# Designing a nanobody against a Sphingomonas plasmid stabilization protein

The target was a plasmid stabilization protein from Sphingomonas, or possibly one domain of it.

Target sequence: MKVRLTETARAELRAIGDWIAQDDPERAASFTVELLERAWALSTFPAAYPLLEAFAHRGIRRCAFGKYLILYRIMAPDIEVLHFIHGARDVAALLGSEPH

Starting nanobody, numbered sequentially: QVQLVESGGGLVQPGGSLRLSCAASGSNLGGGITGWYRQAPGKQRELVAHILSGGGTEYADSVKGRFTISRDNAKNTVYLQMNSLKPEDTAVYYCNEGRPNLELIESGTIDPTESWGQGTQVTVSS

Folding the sequences together gives this model.
């Protein structure tokens, strides 16, 4: 399976890197790569992570990596990464405002 | 170009151990994800374990507690220590290395550049 990032997910990844880089530019770079590696690894165990309860009917799953979440869904033959977000964010508000 | 060569397969009795090696040339394995996959006759290839560039590991449920993946950066080699082997572990074991393609991220994919070894046979039989 291939892993695709939405335009929103790409922008969020950049924002995470920029936020970390304010204090530690080397960590920002390394964390960004690790987050992408985790997202790519979803192709090997696509159903391994739990469905997000409020959005299970849309097939949205969550994978935690440190303080961040990867929100994704299986859109065979691909995996679609919807978001890279900090775990404290209001996921329901975020996903409720998006088209299907 | 990265070349991957597996070694360490063989015939072993149930309960035995083997250590597989995946040696790389042409690129550092520490710069990407390295994984072990296996394919038994008549079955689909399945992931056994992988190790991320940062050292994090994941395992298939069927091998947790019995198999350990590790990396030796100085030797540019990833290992799979297989303990308590069972007949159902019989398969060809393949090494795979993948790196996120940063150029493709802007196009909306993270399809890694992947390399595969030719495989090593593991047979667990009494």
């Amino acid at each position: 399976m291939k892993v695709r990032l939405t335009e929103t997910a790409r922008a969020e990844l950049r924002a995470i890197g920029d936020w970390i880089a304010q204090d530690d530019p080397e960590r920002a770079a390394s964390f960004t790569v690790e987050l992408l590696e985790r997202a790519w690894a979803l192709s090997t165990f696509p159903a391994a992570y739990p469905l997000l309860e409020a959005f299970a009917h849309r097939g949205i799953r969550r994978c935690a990596f440190g303080k961040y979440l990867i929100l994704y869904r299986i859109m065979a033959p691909d995996i679609e990464v919807l978001h890279f977000i900090h775990g404290a964010r209001d996921v329901a508000a975020l996903l409720g405002s998006e088209p299907h | 170009q990265v070349q991957l060569v597996e070694s360490g397969g063989g015939l072993v009795q149930p309960g035995g151990s083997l250590r597989l090696s995946c040696a790389a040339s042409g690129s550092n394995l520490g710069g990407g994800i390295t994984g072990w996959y296996r394919q038994a006759p008549g079955k689909q290839r399945e992931l056994v374990a992988h190790i991320l560039s940062g050292g994090g590991t994941e395992y298939a449920d069927s091998v947790k507690g019995r198999f350990t993946i590790s990396r030796d950066n100085a030797k540019n080699t990833v290992y799979l220590q297989m303990n308590s082997l069972k007949p159902e572990d019989t398969a060809v074991y393949y090494c795979n290395e993948g790196r996120p393609n940063l150029e493709l991220i802007e196009s909306g994919t993270i399809d890694p550049t992947e390399s595969w070894g030719q495989g090593t046979q593991v047979t667990v039989s009494s």

All structures and outcomes here were computed, so they represent predictions rather than measurements.

## The CDR2 loop

The first variant carried G54S and was predicted to recognize the target better than the starting design. The binder's G54 had only grazed target E34 and E37, while serine also brushed target F65. Elsewhere, binder L102 gained packing on target A29, and binder E58 shifted its packing from target R38 to F45. Serine restricts the backbone more than glycine and may have settled the loop. G54S was carried forward.

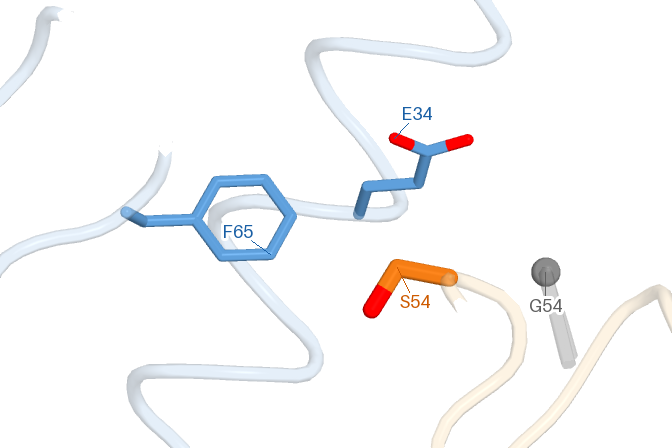
G54S beside target E34 and F65, with the old side chain in gray, the new one in orange and target residues in blue. Only one of the repeated predictions is pictured each time, with dashes for its possible hydrogen bonds; some don't hold up in repeat predictions, and the text doesn't count them.

## CDR3 and its neighboring loops

The binder with E106D was a comparable hit, by prediction, to the best design so far. In CDR3, the shorter aspartate preserved a salt bridge with target R14 but lost a backbone hydrogen bond to target R10. That bond seemed dispensable, and with nothing gained overall, E106 stayed.

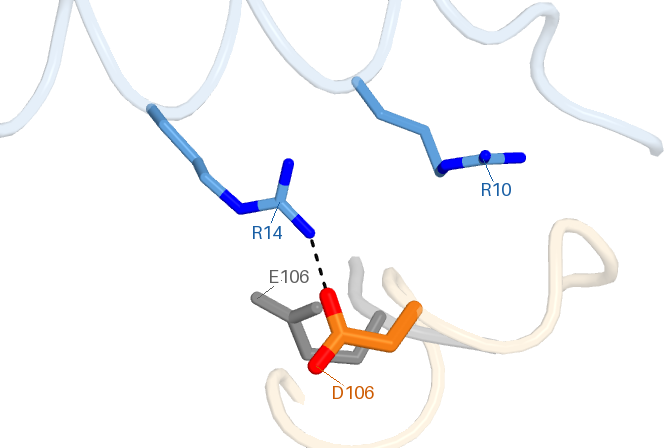
E106D with target R10 and R14.

According to the structural model, E58R+N101E+I105V greatly decreased binding. The variant could not be placed reliably, so its contacts were unknown. Binder E58, in CDR2, had formed a salt bridge with target R38 and a hydrogen bond to target Y49, and arginine there might have repelled R38. In CDR3, N101 had skimmed target V33 and L36, while I105 had rested against target R10, L13 and L36. No single mutation could be blamed, and all were discarded.

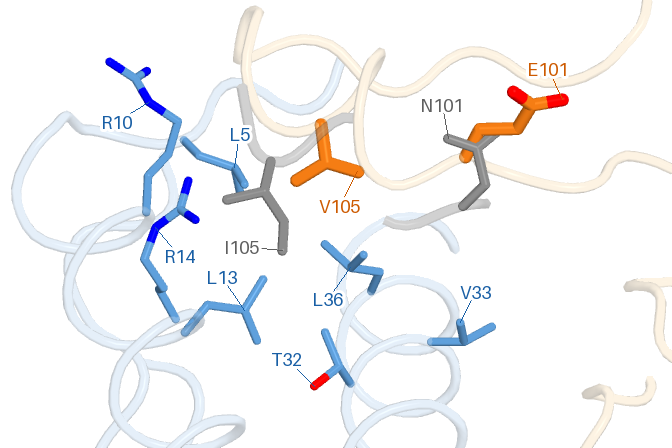
I105V and N101E among target residues including R10, L13, V33 and L36.

When G31K+G98K+I105L was evaluated, it was predicted to bind far more strongly than the best design so far. Binder K98 lay against target W40, which glycine had hardly reached, while binder E114 lost its packing there. Lysine's long hydrocarbon stem can cover an aromatic ring. Binder L105 still met target L13 but exchanged packing on target R10 and L36 for a backbone hydrogen bond to R10. K31, in CDR1, only brushed target V33 and E37. The individual contributions could not be separated, and all three mutations were kept.

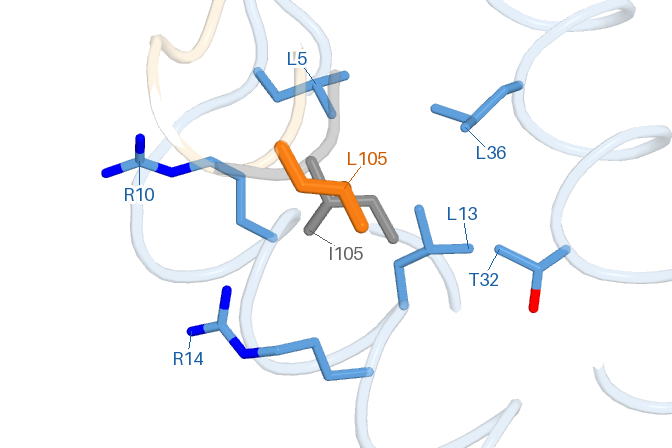
I105L near target R10, L13 and L36.

Under G108M, modelled binding was worse than for the best design so far. Binder G108 had formed a hydrogen bond between its own backbone and that of target L5. Methionine retained the bond and added packing on target T6, so the contacts did not explain the decline. Glycine was retained.

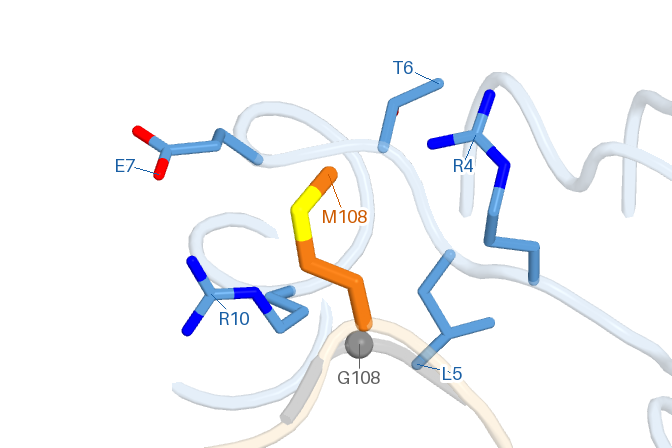
G108M beside target R4, L5, T6, E7 and R10.

Against the target, the L105Q+S107N+D111G variant was predicted to perform far worse than the best design so far. No dependable binding arrangement emerged. Binder L105 had nestled against target L13, whereas binder S107 and D111 had made only glancing contact with target R10 and K2, respectively. A polar glutamine may have suited the hydrophobic site poorly, or glycine may have loosened CDR3. The set was dropped.

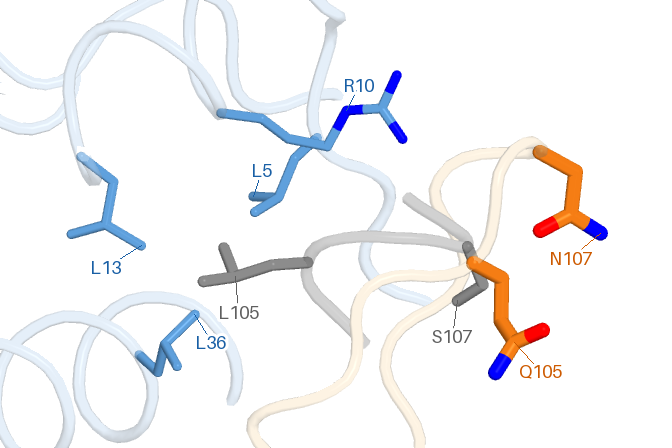
L105Q and S107N, laid onto the earlier design's pose, with target L5, R10, L13 and L36.

With S54L+L102Y+L105P, recognition of the target was expected to deteriorate sharply. The binder's placement was again uncertain. Its S54 had fitted against target E34 and F65, and its L102 had just reached target L36; both replacements added bulk. Proline at binder position 105 could have distorted the backbone near target R10 and L13. Any of these might have contributed, and none was kept.

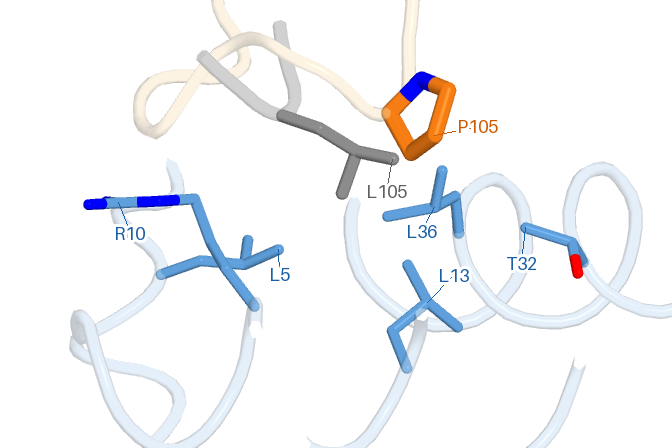
L105P among target L5, R10, L13, T32 and L36.

## Along the target helix

The binder with S54K alone was a much weaker predicted hit than the best design so far. Lysine still packed against target E34, but it lost serine's contact with target F65 and brought a positive charge close to target R27. Repulsion, perhaps compounded by size, was a plausible cause, despite the acidic neighbor. S54 remained.

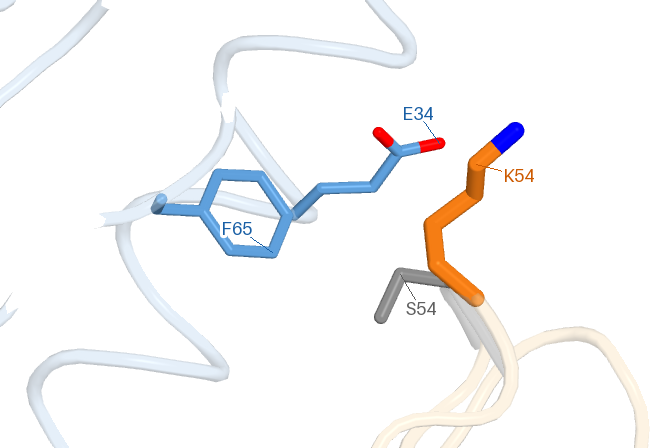
S54K with target E34 and F65.

In the structural model, P100I increased binding. Proline at this CDR3 position had contacted target V33, L36 and E37, and isoleucine kept the latter two. Farther along the loop, binder L102 gained packing on target T32, and binder L105 on target L36. Removing the proline ring may have let the loop settle against the helix while preserving a hydrophobic side chain. P100I joined the best design so far.

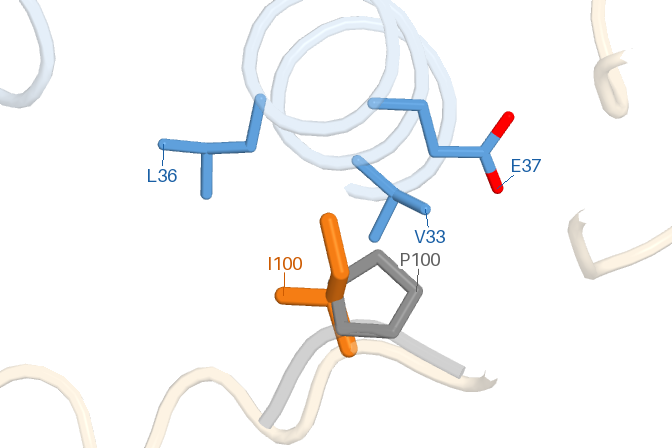
P100I against target V33, L36 and E37.

## The target's N-terminal strand and adjoining helix

On evaluation, the T109V variant was predicted to bind about as strongly as the best design so far. Threonine had leaned on target K2, whereas valine leaned on target R4 in the same strand. The two side chains have similar branched shapes, which suggested that the hydroxyl group mattered little. T109 was left in place.

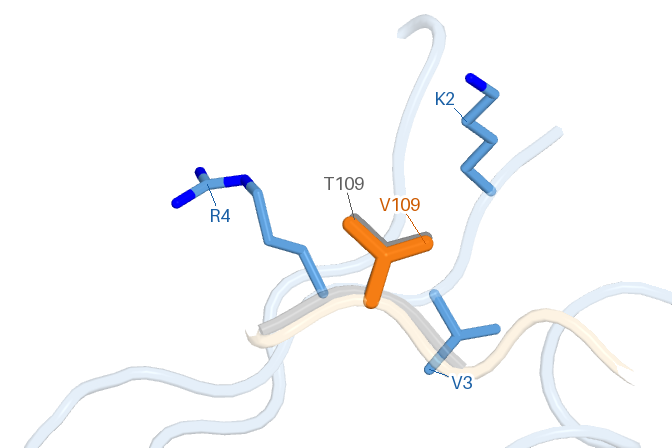
T109V alongside target K2, V3 and R4.

Under E106I, computed binding was essentially unaffected. The backbone hydrogen bond to target R10 survived the switch from an acidic to a hydrophobic residue. Together with E106D, this implied that binder position 106 needed neither a particular length nor a negative charge. The mutation was not adopted.

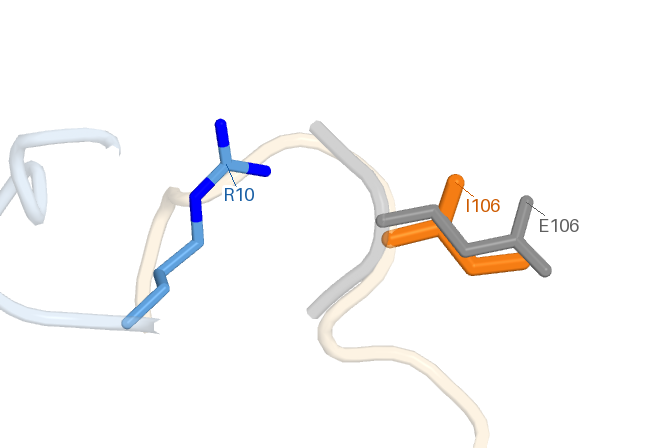
E106I next to target R10.

## The helical face and its margins

Against the target, the I33V variant was predicted to perform on par with the best design so far. In CDR1, I33 had spanned target E37 and W40, while the smaller valine packed only on E37. Other binder residues still covered W40, which may have cushioned the loss. I33 stayed.

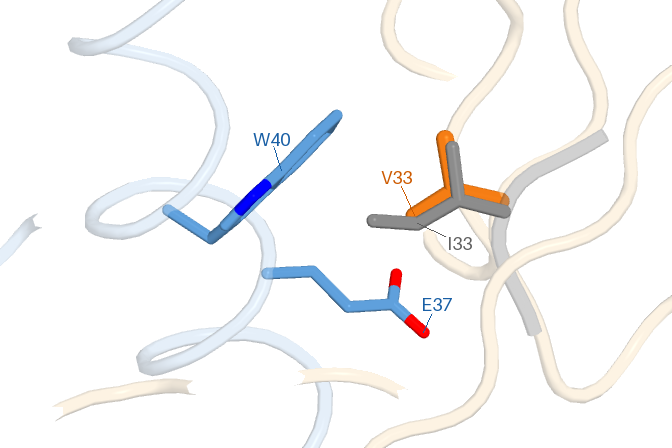
I33V with target E37 and W40.

Recognition was expected to deteriorate if I33Y+G108A+P112T was introduced. Binder Y33 kept the packing on target E37 and W40 and added a backbone hydrogen bond to E37. Binder A108 still bonded to the backbone of target L5, and binder T112 still met target W40. Elsewhere, binder L52 gained packing on the helix, but binder L102 lost target T32 and binder E106 lost its bond to target R10. These mixed changes offered no clear cause, and the variant was set aside.

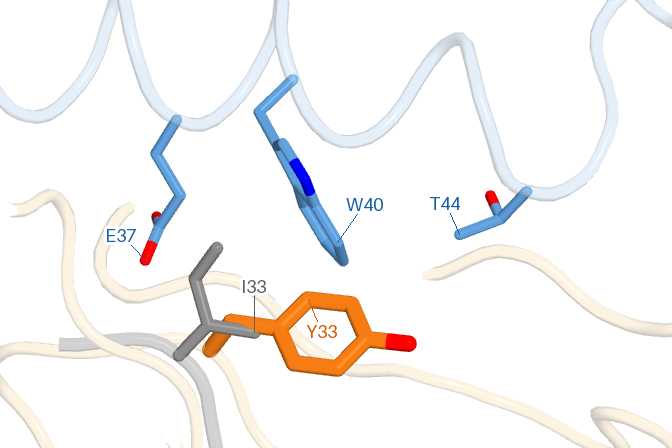
I33Y near target E37, W40 and T44.

The binder with L52F was modelled as a hit comparable to the best design so far. In CDR2, phenylalanine pressed against target E37 and A41, which leucine had only skimmed. However, binder H50 traded target T44 for W40, binder S54 lost target F65, and binder E58 lost its hydrogen bond to target Y49. Gains and losses may have cancelled, and L52 was retained.

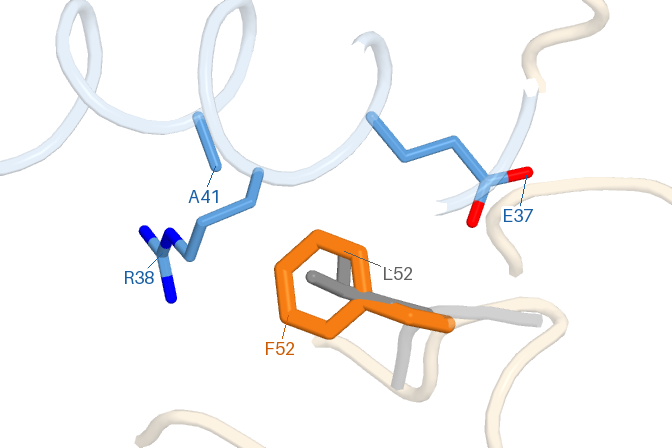
L52F beside target E37, R38 and A41.

According to the structural model, G32N+S54L+P112W decreased binding by a wide margin. Binder G32 had grazed target E37, but asparagine found no consistent partner. Binder L54 kept target E34 and lost F65, binder W112 remained on target W40, and binder L102 lost target T32. Excess bulk at position 54 would fit the earlier results, although this variant did not isolate it. The mutations were rejected.

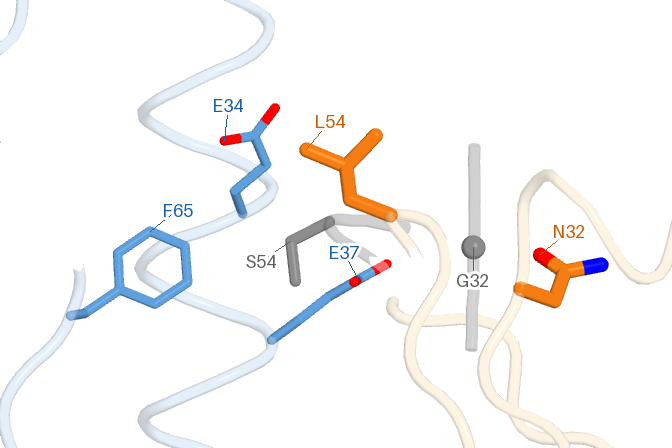
S54L and G32N with target E34, E37 and F65.

When Y59V+S107H+G108W was evaluated, its predicted binding roughly matched that of the best design so far. Binder position 59 stayed in faint contact with target F45, and H107 lost serine's light touch on target R10. Binder W108 preserved the backbone bond to target L5 and added packing on L5 and R10, while binder L105 lost target L36 and binder E106 lost its bond to R10. Because tryptophan was accommodated here, size alone seemed unlikely to explain the G108M result. Nothing was carried forward.

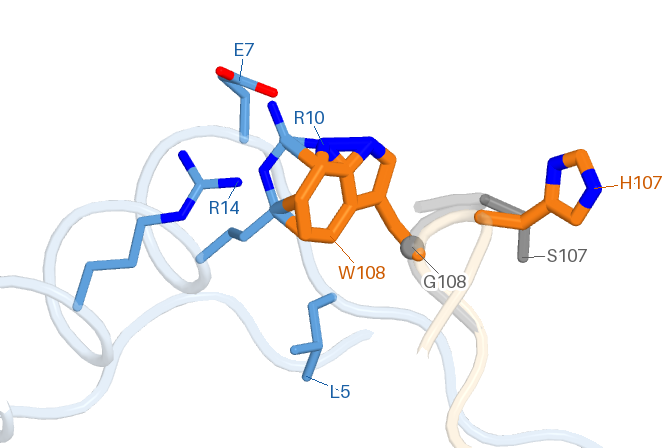
G108W and S107H near target L5, E7, R10 and R14.

Under P112M, predicted binding was about the same as for the best design so far. Methionine lay against target W40 as proline had, suggesting that either nonpolar side chain could serve. Binder L52 gained packing on target E37, while binder L102 lost target T32 and V33. P112 was kept.

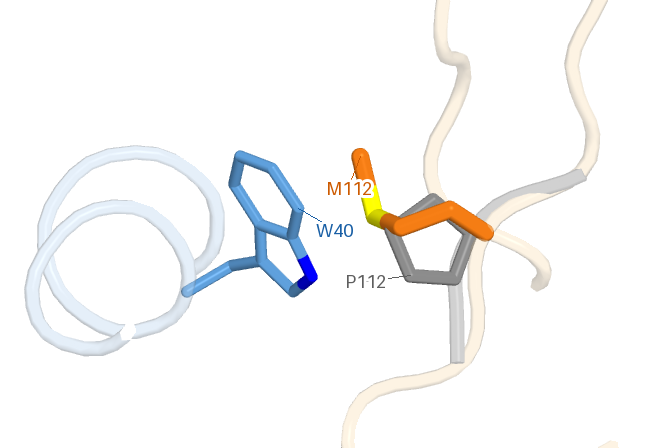
P112M against target W40.

## The interface as a whole

The best design overall carried G31K+G54S+G98K+P100I+I105L. It was predicted to bind far better than the starting nanobody, and its interface was modelled with confidence.

Final sequence: QVQLVESGGGLVQPGGSLRLSCAASGSNLGKGITGWYRQAPGKQRELVAHILSSGGTEYADSVKGRFTISRDNAKNTVYLQMNSLKPEDTAVYYCNEKRINLELLESGTIDPTESWGQGTQVTVSS

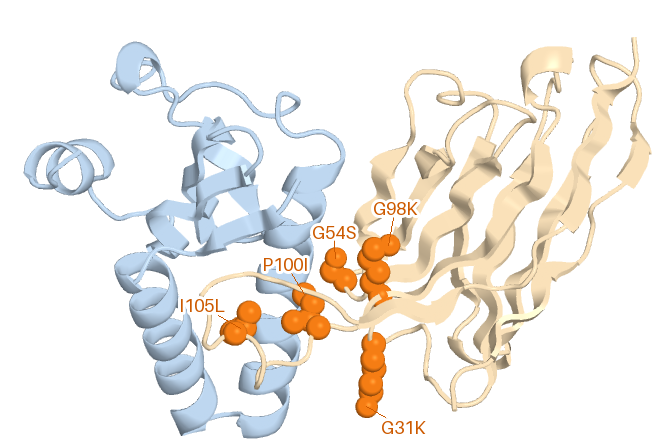
The whole final complex, with the target in pale blue, the binder in pale orange and side chains that differ from the start as orange spheres.

The predictions favored a binder that covered the target helix with nonpolar surface and paired with the N-terminal strand. Binder I33, K98, I110 and P112 surrounded target W40, while binder I100, L102 and L105 covered the patch formed by target T32, V33 and L36. The backbones of binder G108 and I110 bonded to target L5 and V3. Polar anchors came from CDR2, where S53 bonded to target E37 and E58 paired with target R38. Binder S53 and I110 were never mutated, so their importance rested on modelled contacts alone.

The clearest preferences were for a small serine at binder position 54 and isoleucine over proline at 100. Lysines at 31 and 98 and leucine at 105 were favored as a group. Positions 33, 52, 106, 109 and 112 tolerated the single mutations tried, without benefit. The predictions argued directly against lysine at 54 and methionine at 108. More tentatively, because the evidence came from combined mutations, they discouraged leucine at 54, charge reversal at 58, and valine, glutamine or proline at 105.